# Side-chain replacements in a minibinder against a Streptomyces ricin B lectin domain

An arginine stands out from the prolines and hydrophobic side chains that dominate the binding site on the target, a ricin B lectin domain-containing protein from Streptomyces. Variants of a 94-residue minibinder were compared at this site, each against the running best. All structures were predicted, and each binding outcome was computed from the modelled interface rather than measured.

Target sequence: MTQLMPEGIFVIGAHIGFQTVLTATPHTVDHGAPVIAAPMEQPYPGPAQQWRITRVPDSGLPGRYIIRPAYEEEGSAAVLTDNAQDDLLWVNNVPPVEWTINPGPMGFSILNQKDQYLTAEHIGAQVRLAKPEGRPNQAWTLRFIAPAS

Starting binder sequence: SHLERFLEDFPEFREPFEEFFRRLLSMFENGFSEEEIEELIRFVRENPGLSEGFTDEELRESVDFYKEIGKEGLSPEEKEDAAWELFFLILFWQ

In silico complex, binder last:
């Protein structure tokens, strides 16, 4: 059964540390809100740890996706982005990055159009964009929690 | 559970895949024997919708990776999350 990953609200987990997940932090003024790898809030993922993933129409296979913080309304301009001025992950009000999400043995890789991969360096660190290194810290889990609404 | 929430929106996956999820969860709860891993791989190959896009070696690598994660002493909820993560990965492995 060949099929594209469904749209939805997801928790995006890293393989570093116990229950470490992609987490938006409070806003900054220049580059937006840093996105870090942080422990999941218990017993339920916090609002800043839930991500709306929607598909770019006609983007092929494996498809390209836009990722937004779920705490924003669907029409919000806030997106997960790779800020061209650094190799770090942010939420910002900018034109959307179209992410590629590829399955692999250790989970999903998530990469921009420059072949840079979301990379969790350590717990509490801002997620970094880096070239592929074949390590588990560039593989992510996706846990569906709700329709994209 | 993640599975029930998913199946509410994608009911076409309920019949063919509930047993698959149950097998994954059982492996986290009861351990990953070589026999159970082989039976899981056979089950995936006997269900063509699950087998697209990856080799037997890739599937084994993925199962072995999650077996190592399971050795860290997961709670019952964490086992269900891990089983679901592997389920989702295999289901949408292009």
């Amino acid at each position: 059964m060949t099929q594209l990953m469904p749209e939805g609200i997801f928790v995006i987990g890293a393989h570093i540390g116990f229950q470490t997940v992609l987490t938006a932090t409070p806003h900054t003024v220049d580059h937006g809100a840093p996105v870090i790898a942080a422990p999941m809030e218990q017993p339920y993922p916090g609002p800043a740890q839930q991500w709306r993933i929607t598909r770019v129409p006609d983007s092929g296979l494996p498809g390209r996706y836009i990722i937004r913080p779920a705490y924003e309304e669907e029409g919000s301009a806030a997106v997960l982005t790779d800020n061209a001025q650094d190799d770090l992950l942010w939420v910002n009000n900018v034109p959307p990055v179209e992410w590629t999400i590829n399955p692999g043995p250790m989970g999903f890789s998530i990469l921009n159009q420059k072949d840079q991969y979301l990379t969790a360096e350590h717990i509490g660190a801002q997620v970094r964009l880096a070239k592929p290194e074949g390590r588990p810290n560039q593989a992510w889990t996706l846990r569906f929690i709700a329709p994209a609404s | 559970s993640h599975l029930e929430r998913f199946l509410e929106d994608f009911p076409e996956f309920r019949e063919p895949f509930e047993e698959f999820f149950r097998r994954l969860l059982s492996m986290f709860e009861n351990g990953f024997s070589e026999e159970e891993i082989e039976e899981l791989i056979r089950f995936v190959r006997e269900n063509p919708g699950l087998s697209e896009g990856f080799t037997d070696e890739e599937l084994r690598e993925s199962v072995d990776f999650y077996k190592e994660i399971g050795k860290e002493g997961l709670s019952p909820e964490e086992k269900e999350d891990a089983a679901w993560e592997l389920f989702f990965l295999i289901l949408f492995w292009q």

In the starting model, D81 and E85 on binder helix 5 formed salt bridges with that arginine, R143. Binder F88, L89 and F92 covered the adjacent hydrophobic surface, while helix 4 lay against the target loop containing P105.

## Round 1. Positions 6 and 85

Binding was evaluated for F to L at position 6 with E to D at position 85, which together improved predicted binding. In helix 1, F6 had rested on target F144, whereas L6 made no steady contact in this model. In helix 5, D85 preserved the glutamate's packing against target T141 and its salt bridge to R143.

The shorter acid may hold that charge pair with less loss of flexibility, although neither replacement was tested alone. Both were carried forward.

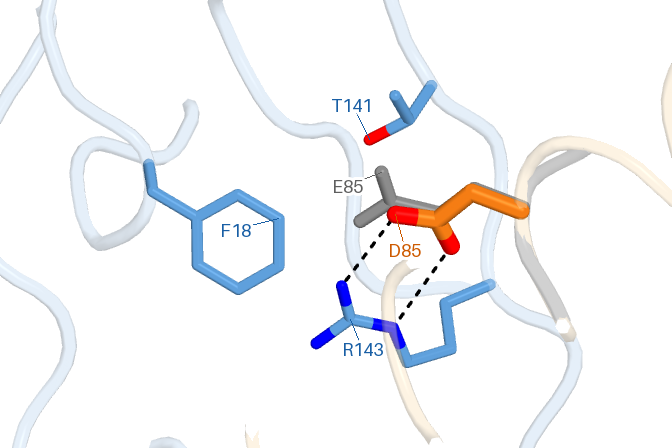
E to D at position 85 is shown with target F18, T141 and R143, with the old side chain gray, the new one orange and target residues blue. Dashes in these pictures mark polar contacts in a single prediction; the discussion ignores those that don't recur across predictions.

## Round 2. Positions 49 and 84

The outcome of G to A at position 49 with W to F at position 84 was a more stable predicted complex. Loop residue 49 only grazed the target's N-terminus in either form. In helix 5, F84 lay against target R143 as the tryptophan had. Binder F10 and Q94 gained contacts with target P6 and P62, respectively, while binder E78 lost contact with target F18.

A smaller ring may fit better beside the arginine, and alanine may restrain the loop, but their effects could not be separated. This variant became the running best.

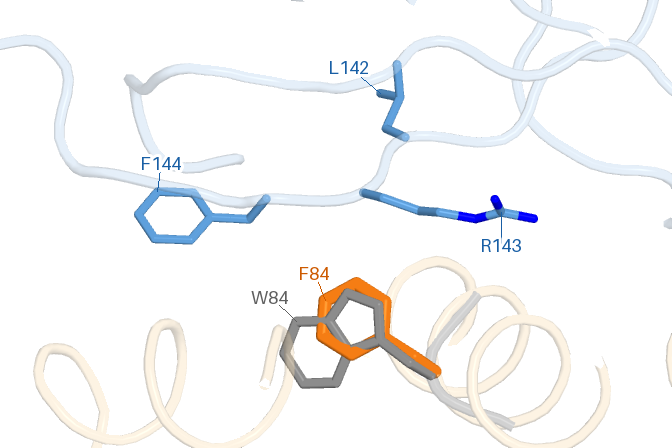
W to F at position 84 is shown with target L142, R143 and F144.

## Round 3. Positions 52 and 77

For E to F at position 52 with E to T at position 77, the prediction was, in short, little change in binding. F52 settled against target M1, which the glutamate had only brushed. Position 77, in helix 5, had no consistent target contact with either side chain.

Added contacts elsewhere, including a hydrogen bond from binder D81 to target Q19, brought no evident net benefit. Neither replacement was kept.

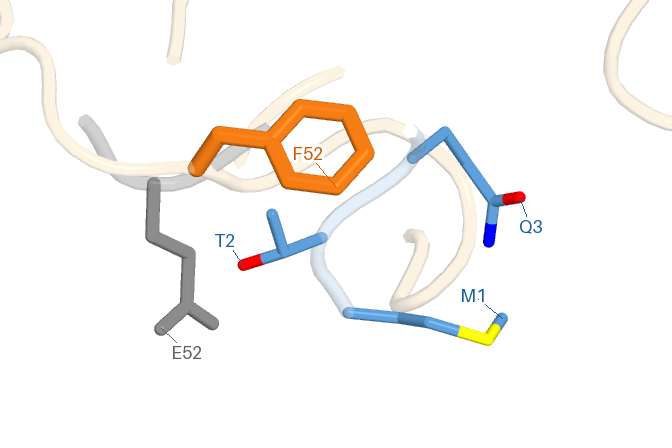
E to F at position 52 is shown with target M1, T2 and Q3.

## Round 4. Position 13

Per the model, F to K at position 13 probably raised affinity for the target. The loop phenylalanine had leaned on target Q3, and lysine formed a hydrogen bond with it instead. Binder L91 gained a backbone hydrogen bond to the same glutamine, and binder E78 regained contact with target F18.

A polar donor plausibly suits the glutamine amide better than an aromatic ring does. K13 joined the running best.

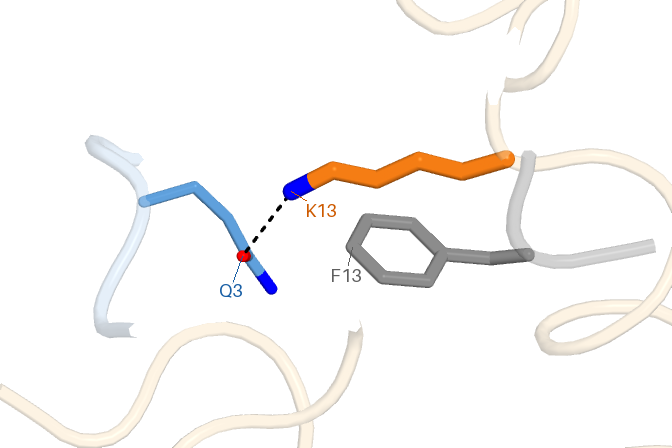
F to K at position 13 is shown with target Q3.

## Round 5. Positions 6 and 51

For this binder, L to P at position 6 with S to E at position 51 severely hindered predicted binding. In the running best, L6 sat against target P6 and F144, and proline retained neither contact. Loop residue S51 had skimmed the first three target residues, while E51 found no steady partner.

Binder H2 and R5 also lost their hydrogen bonds to the backbone of target F144 and I145. Proline lacks an amide hydrogen and may have distorted helix 1, though the glutamate could have contributed. Both replacements were discarded.

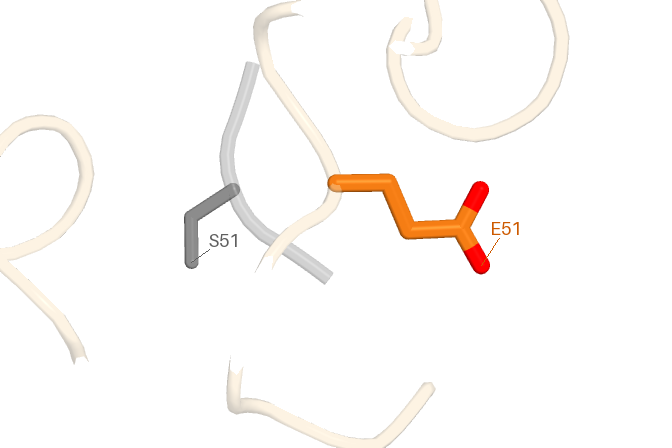
S to E at position 51 is shown with the old binder laid onto the new pose and no target residue near enough to draw.

## Round 6. Positions 2 and 93

Binding was evaluated for H to Y at position 2 with W to Y at position 93, and the pair was predicted to hurt it. Y2 lay against target R143 and I145 but lacked the histidine's hydrogen bond to the F144 backbone. In the binder's C-terminal loop, Y93 covered target P103 and G104 but no longer reached P105.

Extra packing may have been a poor substitute for the histidine's hydrogen bond, although this round did not isolate that effect. The running best was retained.

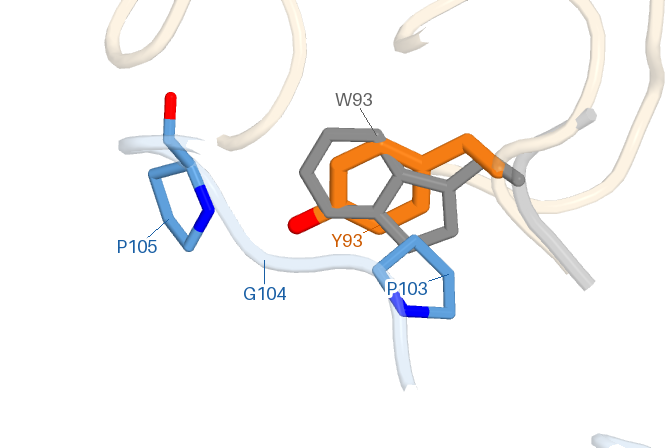
W to Y at position 93 is shown with target P103, G104 and P105.

## Round 7. Positions 48 and 52

The outcome of P to K at position 48 with E to F at position 52 was a destabilized complex in the prediction. Loop residue P48 had made a backbone-to-backbone hydrogen bond with target M1, which disappeared with lysine. F52 made only glancing contact with that methionine.

Because F52 had been part of a neutral pair in round 3, position 48 was the likelier cause. Proline's rigidity may hold the loop in place for the hydrogen bond. Neither replacement was carried forward.

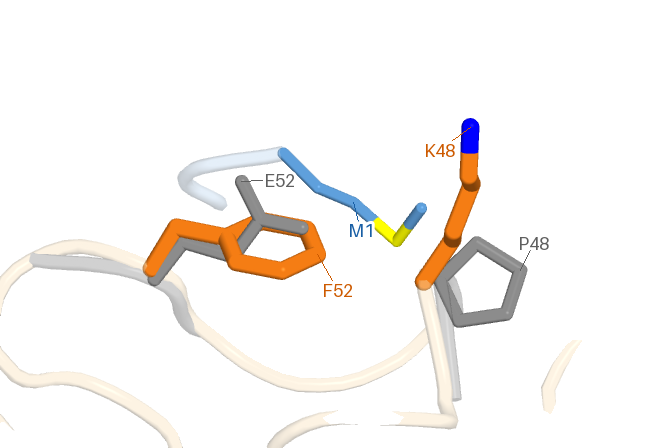
P to K at position 48 and E to F at position 52 are shown with target M1.

## Round 8. Position 88

For F to Y at position 88, the computed verdict was likely worse binding. From helix 5, F88 occupied a hydrophobic pocket formed by target M5, P6, F10, F108 and L142. Tyrosine lost the P6 contact, and binder F84 no longer met target F144.

The added hydroxyl probably fitted poorly in these nonpolar surroundings and shifted the ring. Phenylalanine was kept.

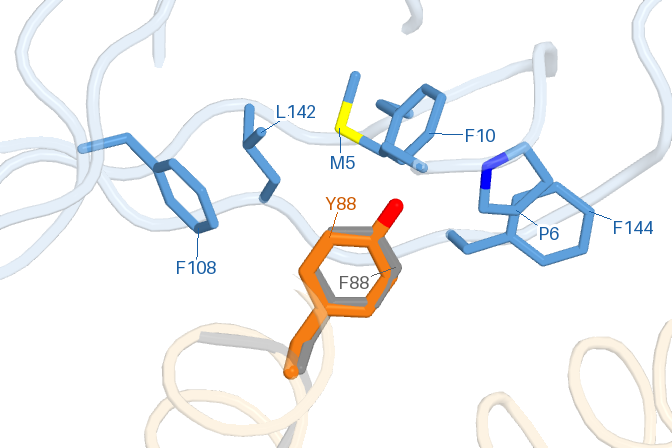
F to Y at position 88 is shown with target M5, P6, F10, F108, L142 and F144.

## Round 9. Positions 93 and 94

Per the model, W to S at position 93 with Q to N at position 94 probably did not alter affinity. Of the target stretch from P103 to P105 that tryptophan had covered, serine touched only P103. N94 preserved the glutamine's contact with target T2.

Binder F54 gained contacts along that whole stretch, suggesting that another aromatic residue could compensate for the tryptophan. The running best was unchanged.

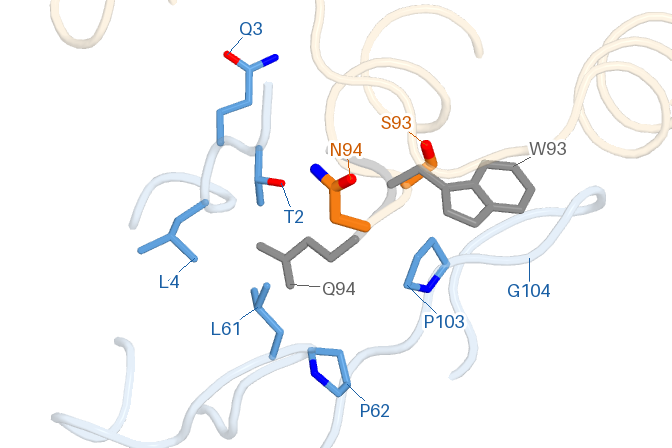
W to S at position 93 and Q to N at position 94 are shown with target residues including T2, P103 and G104.

## Round 10. Positions 81 and 88

In this binder, D to Q at position 81 with F to V at position 88 hindered modelled binding. Q81 kept the hydrogen bond to target Q19 and still lay against R143, but its neutral amide could not form the salt bridge. V88 reached only F108 in the target pocket. Binder H2 also lost its hold on target R143 and F144.

The missing charge and the underfilled pocket were both plausible causes. The pair was rejected.

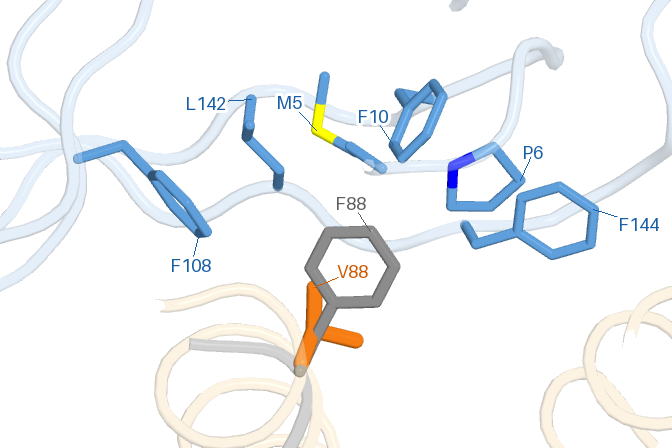
F to V at position 88 is shown with target M5, P6, F10, F108, L142 and F144.

## Round 11. Positions 2 and 93

Evaluation of H to Q at position 2 with W to N at position 93 showed weaker predicted binding. Q2 stayed against target R143 without bonding to the F144 backbone, and N93 retained only target P103. Binder F54 took up target P103 and G104, and binder E58 met P105.

Since a small residue at position 93 had been tolerated in round 9, this result and round 6 together pointed to the histidine's hydrogen bond, without proving its role. Neither replacement was kept.

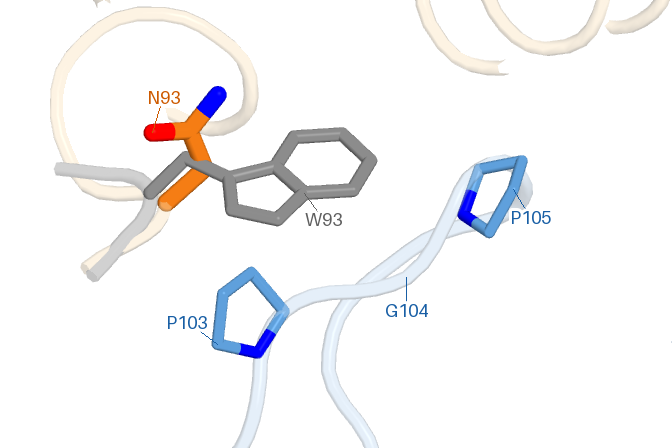
W to N at position 93 is shown with target P103, G104 and P105.

## Round 12. Position 89

The outcome of L to V at position 89 was a less stable modelled complex. Both side chains contacted target P103, G107 and F108 from helix 5, so the direct contacts did not explain the difference. Elsewhere, binder I69 and A82 lost contact with target F18.

Valine is shorter, β-branched and less favorable in helices, and it may have subtly changed how helix 5 was seated. Leucine was retained.

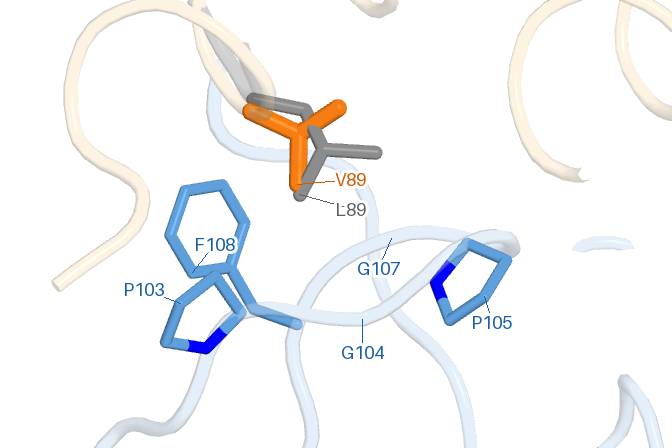
L to V at position 89 is shown with target P103, G104, P105, G107 and F108.

## Round 13. Positions 65 and 88

For F to P at position 65 with F to L at position 88, the prediction was, in short, far worse binding. F65 in helix 4 had contacted target H15, M106 and P136, while F88 had filled the hydrophobic pocket. The variant could not be placed reliably on the target, so its contacts were unknown.

Proline may have disrupted helix 4 while leucine left the pocket partly empty. The running best stood.

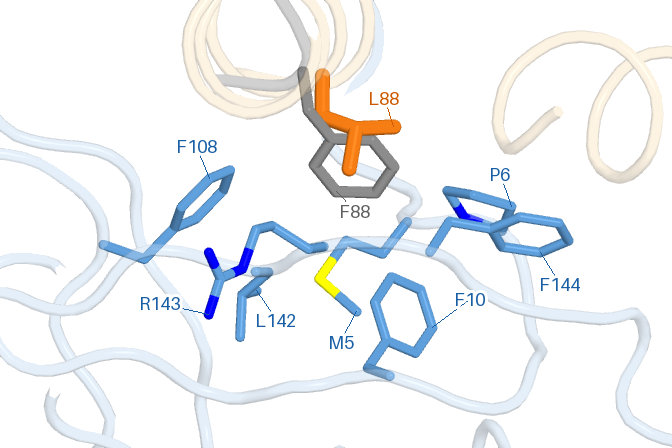
F to L at position 88 is shown with target residues including M5, P6, F10, F108 and L142.

## Round 14. Positions 6 and 85

Per the model, L to F at position 6 with D to A at position 85 probably lowered affinity. The restored phenylalanine touched target F144 but missed target P6, which leucine had also reached. A85 remained against target T141 and gave up the salt bridge to R143. Binder H2 again lost its hydrogen bond to the target backbone.

Removing the acid was a plausible cost, but the bulkier ring may also have displaced helix 1. L6 and D85 stayed in the running best.

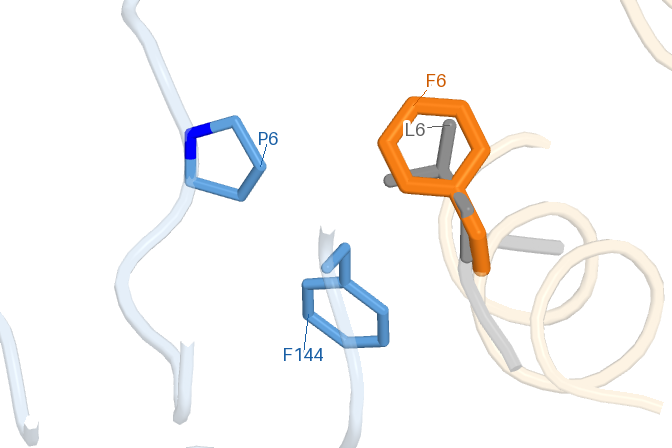
L to F at position 6 is shown with target P6 and F144.

## Round 15. Position 62

For this binder, S to N at position 62 greatly hindered predicted binding. S62 in helix 4 sat against target P105 and hydrogen-bonded to its backbone. Asparagine kept both interactions and added a bond to the backbone of target G104, but binder E61 and W93 both lost contact with P105.

The larger side chain may have wedged a close-fitting region apart, although the contacts alone did not account for so large an effect. Serine was kept.

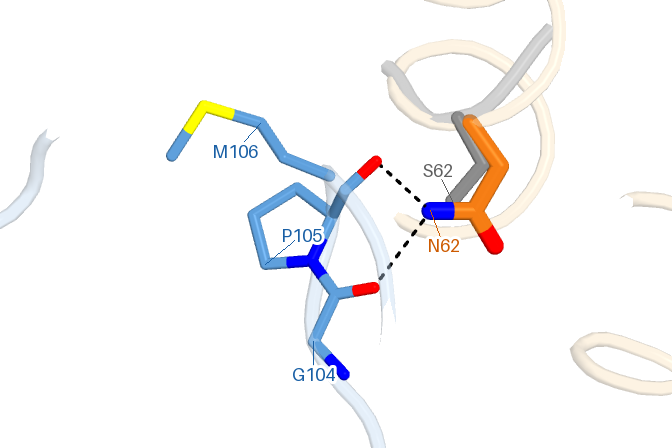
S to N at position 62 is shown with target G104, P105 and M106.

## Round 16. Position 94

Binding was evaluated for Q to D at position 94, which was predicted neither to help nor to hurt. The binder's terminal residue exchanged a contact with target T2 for one with target L61. A mobile chain end can probably move between such partners at little cost. The replacement was not adopted.

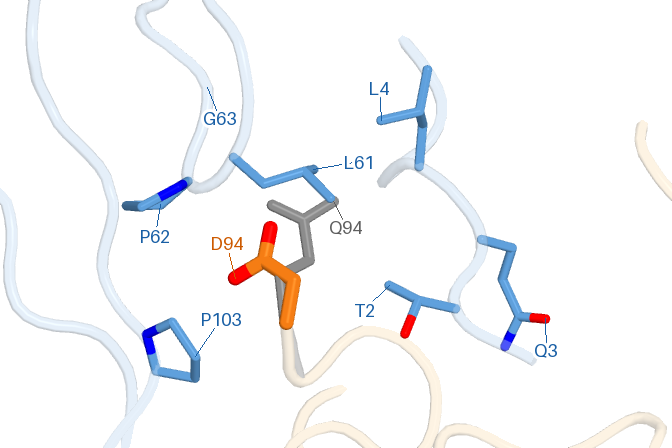
Q to D at position 94 is shown with target residues including T2, L61 and P62.

## The best design

The overall best was the variant from round 4, whose predicted binding was far better than that of the starting design. It differed from the start by carrying L6, K13, A49, F84 and D85, and its interface was modelled with confidence.

Final binder sequence: SHLERLLEDFPEKREPFEEFFRRLLSMFENGFSEEEIEELIRFVRENPALSEGFTDEELRESVDFYKEIGKEGLSPEEKEDAAFDLFFLILFWQ

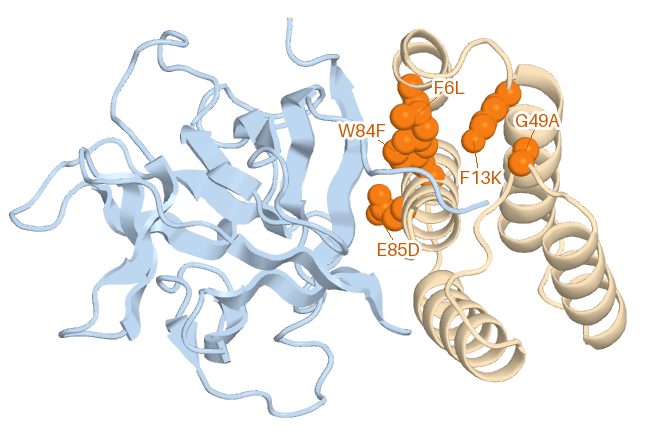
The whole final complex is shown with the target pale blue, the binder pale orange and the side chains that differ from the start as orange spheres.

## What the predictions favored

At the hydrophobic center, the predictions favored phenylalanine at binder position 88, in the pocket of target M5, P6, F10, F108 and L142, with leucine beside it at position 89. Binder F65 and F92 extended this packing, though neither was varied alone. Around target R143, the preferred arrangement combined aspartates at binder positions 81 and 85 with phenylalanine at 84 and leucine at 6, all judged from paired replacements.

At the edges, the models favored a small serine at position 62 against target P105 and a lysine at 13 donating a hydrogen bond to target Q3. Less direct evidence supported histidine at 2 and proline at 48, each bonded to the target backbone. Binder positions 52, 77, 93 and 94 tolerated at least one replacement.

The predictions argued against a hydroxyl or a smaller side chain at position 88, valine at 89 and asparagine at 62. Variants that removed an acid beside target R143 also fared worse, and those that placed proline within helix 1 or helix 4 fared far worse, although each carried a second replacement.